Antibody Fv designs against pseudoazurin

The target was pseudoazurin from Gammaproteobacteria.

Target sequence: MKKLAYTLLFTFFTLSTLAEEHVVKMLNAGKEGMMVFEPAVLSIKKGDTVKFVATDVSHNSSSVEGMIPEGADPWVGALSQDIEVTLTKEGVYVYQCTPHNMMAMVGVIKVESSSNLTQVKQRAESYKKTFLMNQERLDNYLSTI

Starting Fv, numbered sequentially along each chain: VH: DVQLQESGPGLVKPSQSLSLTCTVTGYSISSDSVSNWIRQFPGNKLEWMGYIKSSGSTNYNPSLKSRISITRDTSKNQFFLQLNSVTTEDTATYYCAIKIDFLMYWGQGTLVTVSA VL: DIVLTQSPTIMSVSPGEKVTLTCSASSSVDVFFLYWYQQKPGSSPKVWIYSASKLESGVPARFSGSGSGTSYSLTISSMEAEDAASYFCLQISLPSWTFGGGTKLELK

This is the structural model for those sequences.
Amino acid sequence: MKKLAYTLLFTFFTLSTLAEEHVVKMLNAGKEGMMVFEPAVLSIKKGDTVKFVATDVSHNSSSVEGMIPEGADPWVGALSQDIEVTLTKEGVYVYQCTPHNMMAMVGVIKVESSSNLTQVKQRAESYKKTFLMNQERLDNYLSTI
Amino acid sequence: DVQLQESGPGLVKPSQSLSLTCTVTGYSISSDSVSNWIRQFPGNKLEWMGYIKSSGSTNYNPSLKSRISITRDTSKNQFFLQLNSVTTEDTATYYCAIKIDFLMYWGQGTLVTVSA
Amino acid sequence: DIVLTQSPTIMSVSPGEKVTLTCSASSSVDVFFLYWYQQKPGSSPKVWIYSASKLESGVPARFSGSGSGTSYSLTISSMEAEDAASYFCLQISLPSWTFGGGTKLELK
């Protein structure tokens, strides 16, 4: 009886799932062009962590007001520094590099569902008025989720 | 081979409106870009007047906002400046310029004199 | 609005001398929003340096740009006659794009 319980415990240990860490690079240039987060569109599970890595200097990651799920905690990263965020609310999160907003240096995270996508798209019409470059980028990202 | 050419009257009377056309070749103004009007006063001081984006959205220098309008005709690949209620202080060389990514292409400029 | 200050208004330099032109901003400007323009008499301004330090195609390697925040510089390692021109800085932060007053660089 004790040897069988030991074997079952070992078996269940191998089936454990852990919260994942996802890496997003902050880049001067990448696959989507200039001033990008890579990957720019990310789908994750509730409780996963996203690490924004300052691969190139002069970038940060900050959530965009009105473009995250209701009740979600916003974040504001320091310039040229890594930041980790753990996302526990389902929905769509839009974030930016604050100094490079006019270059549409933005990204999108979907946590399990896209229930707030209509609200995010509505806010995006006003938000993207500040873009001087890559003016269709955010709409393209939002169309993929 | 992106080229811009300003056109319009070189002489305007005070209190009238200044109207200029920028004709763009080698790039569509409907493609991701920012189309600008910039002027240079006697004495070489440069002033950004405003822009119209490929989306049609505009942004104007606050000092001109009550008098300026920038519009476009995408079918002719042209954008336009209108400056109302001009005075002799509006005498300048007027440039159109288009920003594509980090680069900016300028027209040759046209001198506009405001004189009675 | 961000005010860009360029001093002196005129600078006279002998051939072969090092030249440093400055552009001071009233508040911080990101390096990607800072441009330098060269203008010769009778011609339109030409982009010379973009993103504070990147040379436009065709610009001689003796030119360089540097700086960040509120202080930017254009340097010519060895003055040549063809470098005599007016040089302007430009910033494109919202809400308005603004130019510096310019420095006229003359050959002594």

All structures were computed, and every statement about binding is a prediction from a modeled interface, not a measurement.

The first mutant, light Trp97→Met, was predicted to bind far more weakly than the starting design. The CDR-L3 tryptophan had packed against target Leu132, whereas the methionine version could not be placed reliably on the target. A slim, flexible side chain may have been a poor substitute for the broad ring.

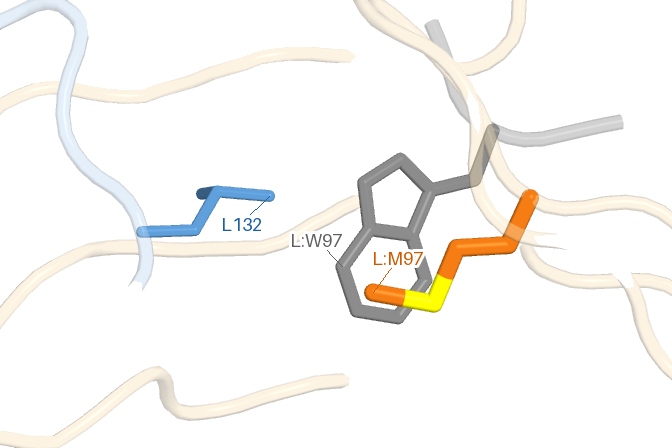
Light Trp97→Met beside target Leu132, with the old side chain gray, the new one orange and target residues blue. These views use one predicted model apiece and draw its polar contacts as dashes; the text follows the consensus of the predictions, so the two can differ.

With heavy Lys53→Ile/heavy Phe102→Leu/light Leu94→Ile, predicted affinity was much lower, and no dependable complex emerged. Heavy Lys53 in CDR-H2 had hydrogen-bonded to the backbone of target Lys129 and Phe131, which an isoleucine side chain cannot do. Heavy Phe102 in CDR-H3 had rested on target Met34, Met103 and Met133, and light Leu94 on target Met102 and Thr130. Any of the swaps could have been responsible.

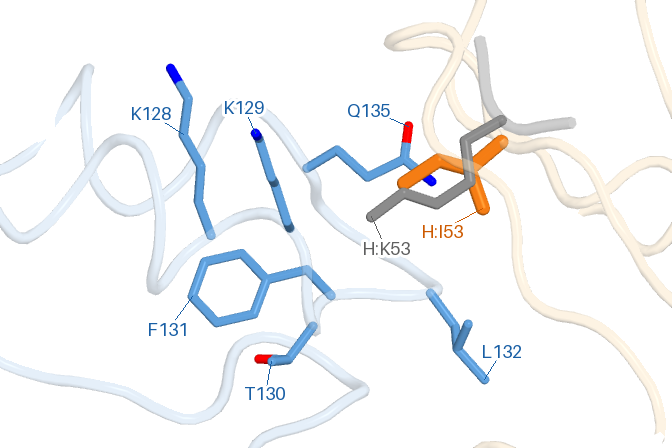
Heavy Lys53→Ile near target Lys129, Phe131 and Gln135.

Heavy Lys99→Leu/light Ser93→Gly was predicted to bind better and replaced the starting design as the incumbent. Heavy Lys99 in CDR-H3 had only grazed target Met133, and the leucine made no consistent contact. Light position 93 stayed marginal to target Met102, while light Leu94 lost its packing there. The contacts did not explain the gain, although removing a charge beside a nonpolar patch may have helped.

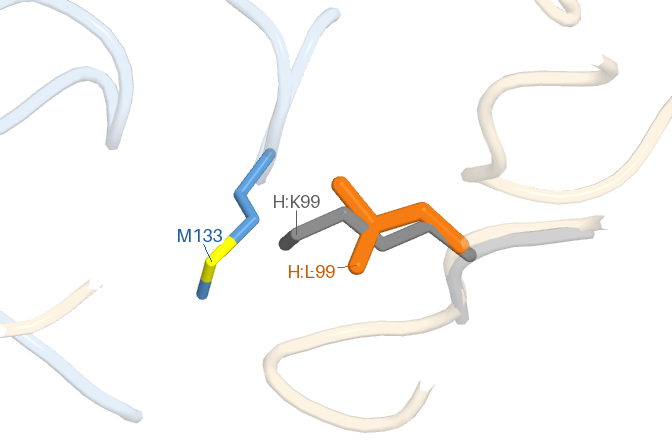
Heavy Lys99→Leu with target Met133.

Light Asp30→Ser/Val31→Glu left computed binding about the same, so the incumbent stayed. In CDR-L1, Asp30 by then only brushed target Pro99, His100 and Met103, and the serine was similarly peripheral. Glu31 just reached target Ser58, where valine had made no lasting contact.

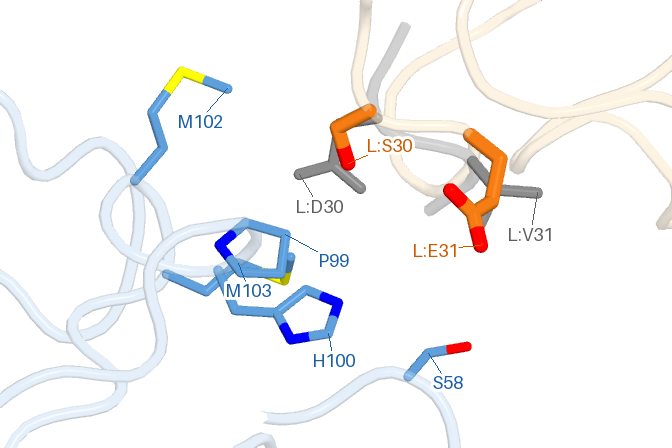
Light Asp30→Ser/Val31→Glu near target Ser58, Pro99, His100 and Met103.

Computed binding went up with light Val31→Glu/Pro95→Glu, and both swaps were carried forward. Neither position made steady contact with the target before or after. Added negative charge or a more flexible CDR-L3 might have mattered, but the contacts offered no explanation.

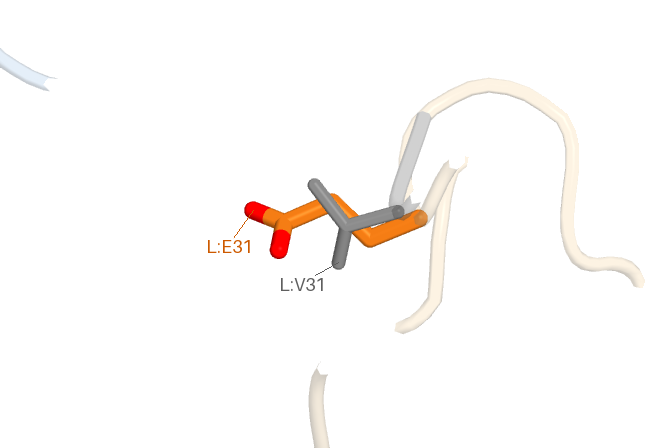
Light Val31→Glu, with no target residue close enough to be drawn.

The mutant heavy Asp32→Ser/heavy Lys53→Val/light Phe33→Tyr was predicted to bind far worse and had no trustworthy pose. Heavy Asp32 in CDR-H1 had hydrogen-bonded to the backbone of target Asn134 and Gln135, and heavy Lys53 to that of Lys129 and Phe131. Light Phe33 had lain against target Met102, Met103 and Met133. Disturbing both polar anchors while adding a hydroxyl among methionines was plausibly too much at once.

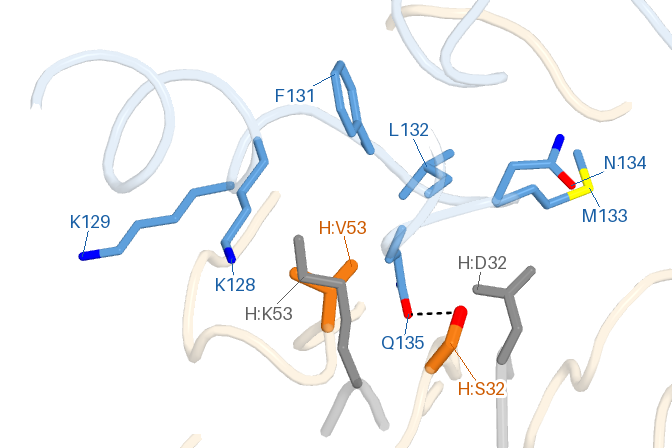
Heavy Lys53→Val/Asp32→Ser along target Lys129 and Phe131 through Gln135.

Heavy Leu103→Asp/light Asp30→Ser/light Ser96→Ala was predicted to bind more tightly and became the incumbent. Heavy position 103 and light position 96 had no regular target contact in either form, and light Ser30 only skimmed target Pro99. Nearby, heavy Asp101 gained packing on target Met34 and light Phe32 shifted from target Met35 to Pro99, while heavy Phe102 left target Met133. The benefit may have come from this resettling, which could not be assigned to one swap.

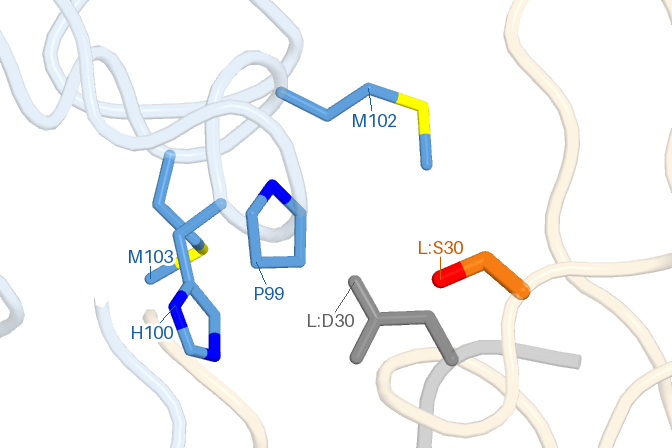
Light Asp30→Ser near target Pro99, His100, Met102 and Met103.

Predicted affinity was far lower for heavy Asp32→Glu/light Phe32→Gly. The light-chain ring had covered target Ser58, Pro99 and His100, and glycine left that surface almost bare. The longer heavy Glu32 kept the backbone bond to target Asn134 but lost that to Gln135. Hydrogen bonds from heavy Lys53 to target Lys129 and from heavy Ser54 to target Gln135 also disappeared. Both edges of the interface appeared to loosen, despite a new bond from light Ser30 to target Pro99.

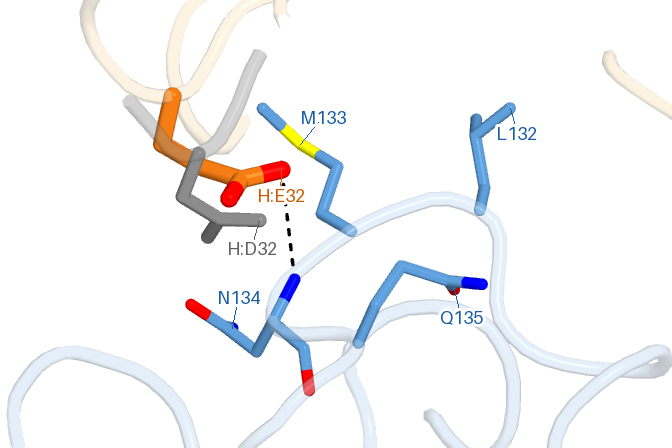
Heavy Asp32→Glu beside target Met133, Asn134 and Gln135.

Heavy Ser33→Tyr/light Leu94→Pro was predicted to be very harmful. Heavy Tyr33 made a hydrogen bond through its backbone to target Gln135, which the serine had scarcely touched. Light Pro94 packed on target Met102 and Thr130 where leucine had met Thr130 and Leu132, and light Trp97 took up contact with Leu132. These changes did not account for so large a drop, though strain from the bulky ring or rigid proline was possible.

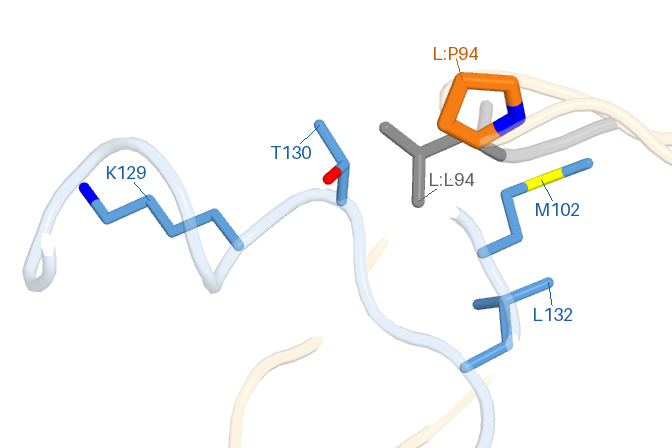
Light Leu94→Pro among target Met102, Thr130 and Leu132.

The single swap light Ser30→Asn was predicted to be helpful and joined the incumbent. Serine had hardly reached target Pro99, whereas asparagine hydrogen-bonded to its backbone. The longer side chain, with an amide able to donate to the proline's carbonyl, was the likely reason.

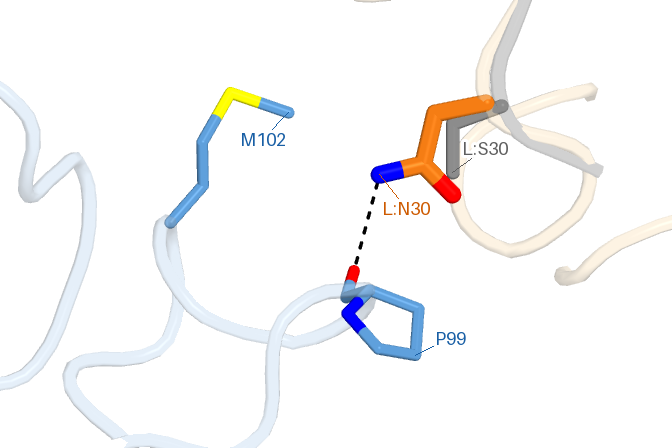
Light Ser30→Asn with target Pro99 and Met102.

Computed binding went down with heavy Asp32→Asn/heavy Ile100→Met/light Phe33→Tyr. Heavy Asn32 still bonded to target Asn134, but no longer to the Gln135 backbone, and heavy Lys53 lost its packing on target Leu132. Heavy Met100 remained marginal to target Met133, and light Tyr33 kept the packing on target Met102 and Met103. Weaker anchoring near Gln135 or a poorly accommodated hydroxyl could have caused the decline.

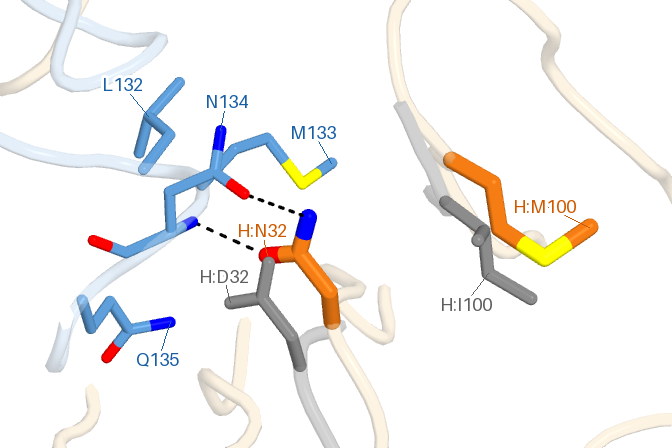
Heavy Asp32→Asn/Ile100→Met near target Leu132 through Gln135.

Heavy Asp32→Gly/Leu99→Tyr/Phe102→Tyr was predicted to be harmless but no improvement, and was not kept. Gly32 gave up the backbone bonds to target Asn134 and Gln135. Tyr99 packed on target Leu132 and Met133, where leucine had made only a glancing contact with Met133. Tyr102 traded packing on target Met34 for a hydrogen bond to target His100. Light Phe32 also reached target Leu79, and light Trp97 target Leu132. Gains and losses may have cancelled.

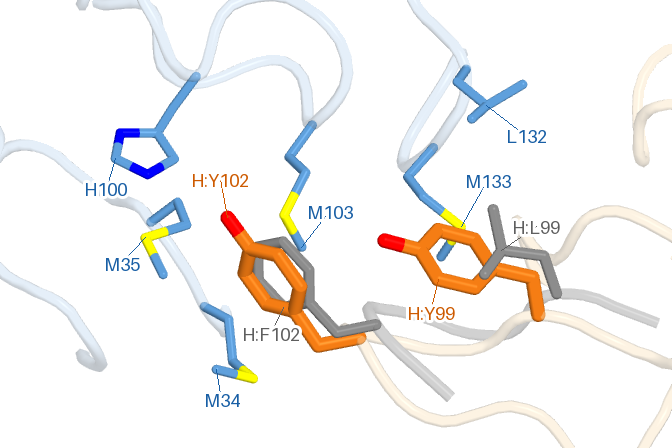
Heavy Phe102→Tyr/Leu99→Tyr with target Met34, Met35, His100, Met103, Leu132 and Met133.

Heavy Asp32→Trp/Val34→Asp/Asp101→Tyr was predicted to bind much more weakly, and its placement on the target was uncertain. Val34 in CDR-H1 had packed on target Leu132, a poor neighbor for a carboxylate. Large rings replaced Asp32, with its bonds to the target backbone, and Asp101, which had lain against target Met34. Buried charge and crowding were both plausible causes.

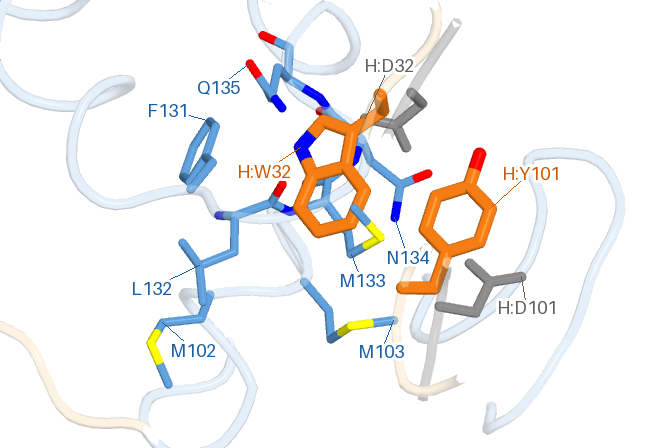
Heavy Asp32→Trp/Asp101→Tyr, laid onto the earlier design's pose, near target Met103 and Phe131 through Gln135.

Predicted affinity was higher for heavy Ser33→Gly/Leu99→Tyr/Ile100→Leu, which took over as the incumbent. Tyr99 again packed on target Leu132 and Met133, while Gly33 and Leu100 stayed at the fringe of Met133. Light Phe32 gained target Leu79 and light Phe33 gained target His100, though heavy Asp32 lost its hold on target Met133 and the Asn134 backbone. The added aromatic packing was an attractive explanation, but Tyr99 was not tested alone.

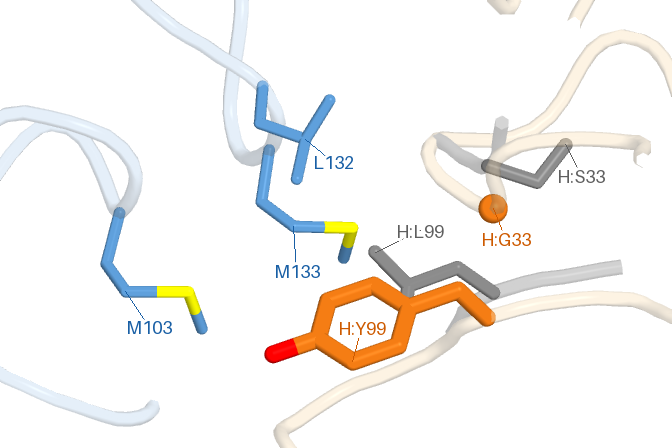
Heavy Leu99→Tyr/Ser33→Gly near target Met103, Leu132 and Met133.

Light Asn30→Val/Phe33→Tyr sent computed binding sharply down. Valine's side chain could not keep the hydrogen bond to the backbone of target Pro99. Tyr33 bonded to that backbone instead and stayed on target Met102 and Met103, but lost the packing on His100, and light Phe32 came away from target Leu79. The replacement bond apparently did not make up for these losses.

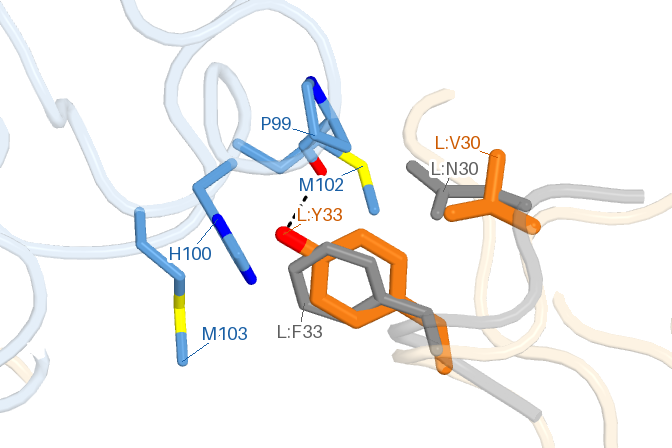
Light Phe33→Tyr/Asn30→Val beside target Pro99, His100, Met102 and Met103.

Heavy Gly33→Ser/Tyr99→Lys, which restored two starting residues, was predicted to bind far worse. Lys99 barely met target Met133, where tyrosine had covered both it and Leu132. Heavy Lys53, Asp101 and Phe102 lost packing on target Leu132, Met34 and Met35, respectively. Heavy Ser33 and Asp32 gained hydrogen bonds around target Asn134 and Gln135, suggesting that polar contacts at the rim could not replace central packing.

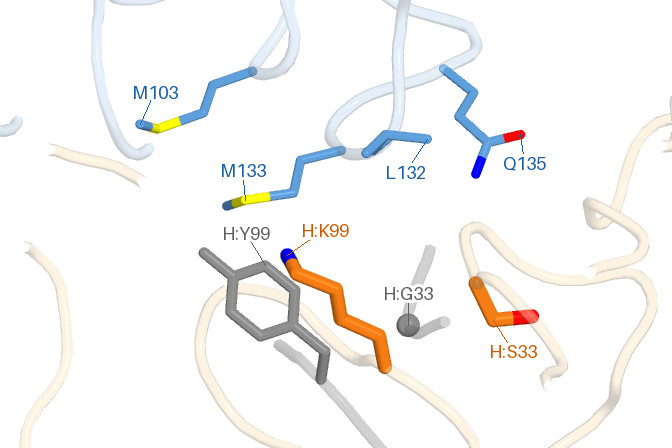
Heavy Tyr99→Lys/Gly33→Ser near target Met103, Leu132, Met133 and Gln135.

The best design overall was the incumbent established by heavy Ser33→Gly/Leu99→Tyr/Ile100→Leu. It had a confidently modeled interface and was predicted to bind far better than the start. In all, it carried heavy Ser33→Gly/Lys99→Tyr/Ile100→Leu/Leu103→Asp and light Asp30→Asn/Val31→Glu/Ser93→Gly/Pro95→Glu/Ser96→Ala.

Final sequence: VH: DVQLQESGPGLVKPSQSLSLTCTVTGYSISSDGVSNWIRQFPGNKLEWMGYIKSSGSTNYNPSLKSRISITRDTSKNQFFLQLNSVTTEDTATYYCAIYLDFDMYWGQGTLVTVSA VL: DIVLTQSPTIMSVSPGEKVTLTCSASSSVNEFFLYWYQQKPGSSPKVWIYSASKLESGVPARFSGSGSGTSYSLTISSMEAEDAASYFCLQIGLEAWTFGGGTKLELK

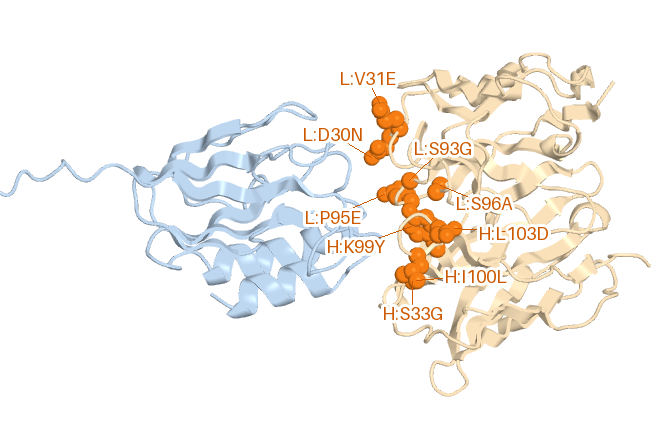
The final complex, with the target pale blue, the binder pale orange and side chains that differ from the start as orange spheres.

The predictions favored aromatic and nonpolar side chains over this target's methionine-rich loops. Heavy Val34, Tyr51 and Tyr99 surrounded target Leu132, with Tyr99 also covering Met133. Heavy Phe102 lay on target Met34, Met35 and Met103, with heavy Asp101 also against Met34. Light Phe32 and Phe33 together spanned target Ser58, Leu79, Pro99, His100, Met102 and Met103, and light Leu94 met target Thr130. Around that packing, the models favored hydrogen-bond donors able to reach the target backbone: heavy Lys53 at Phe131 and light Asn30 at Pro99.

The predictions argued against methionine in place of light Trp97, even though that tryptophan's target contact came and went. They also disfavored mutants that made heavy position 53 aliphatic, put a charge at heavy position 34 or returned lysine to heavy position 99, removed the ring at light position 32, or put tyrosine at light position 33. Heavy Asp32 was safest left alone, since only the mutant with glycine there held its predicted affinity. Apart from light Trp97→Met, these cautions came from combined swaps, so the blame on any one position remained an inference.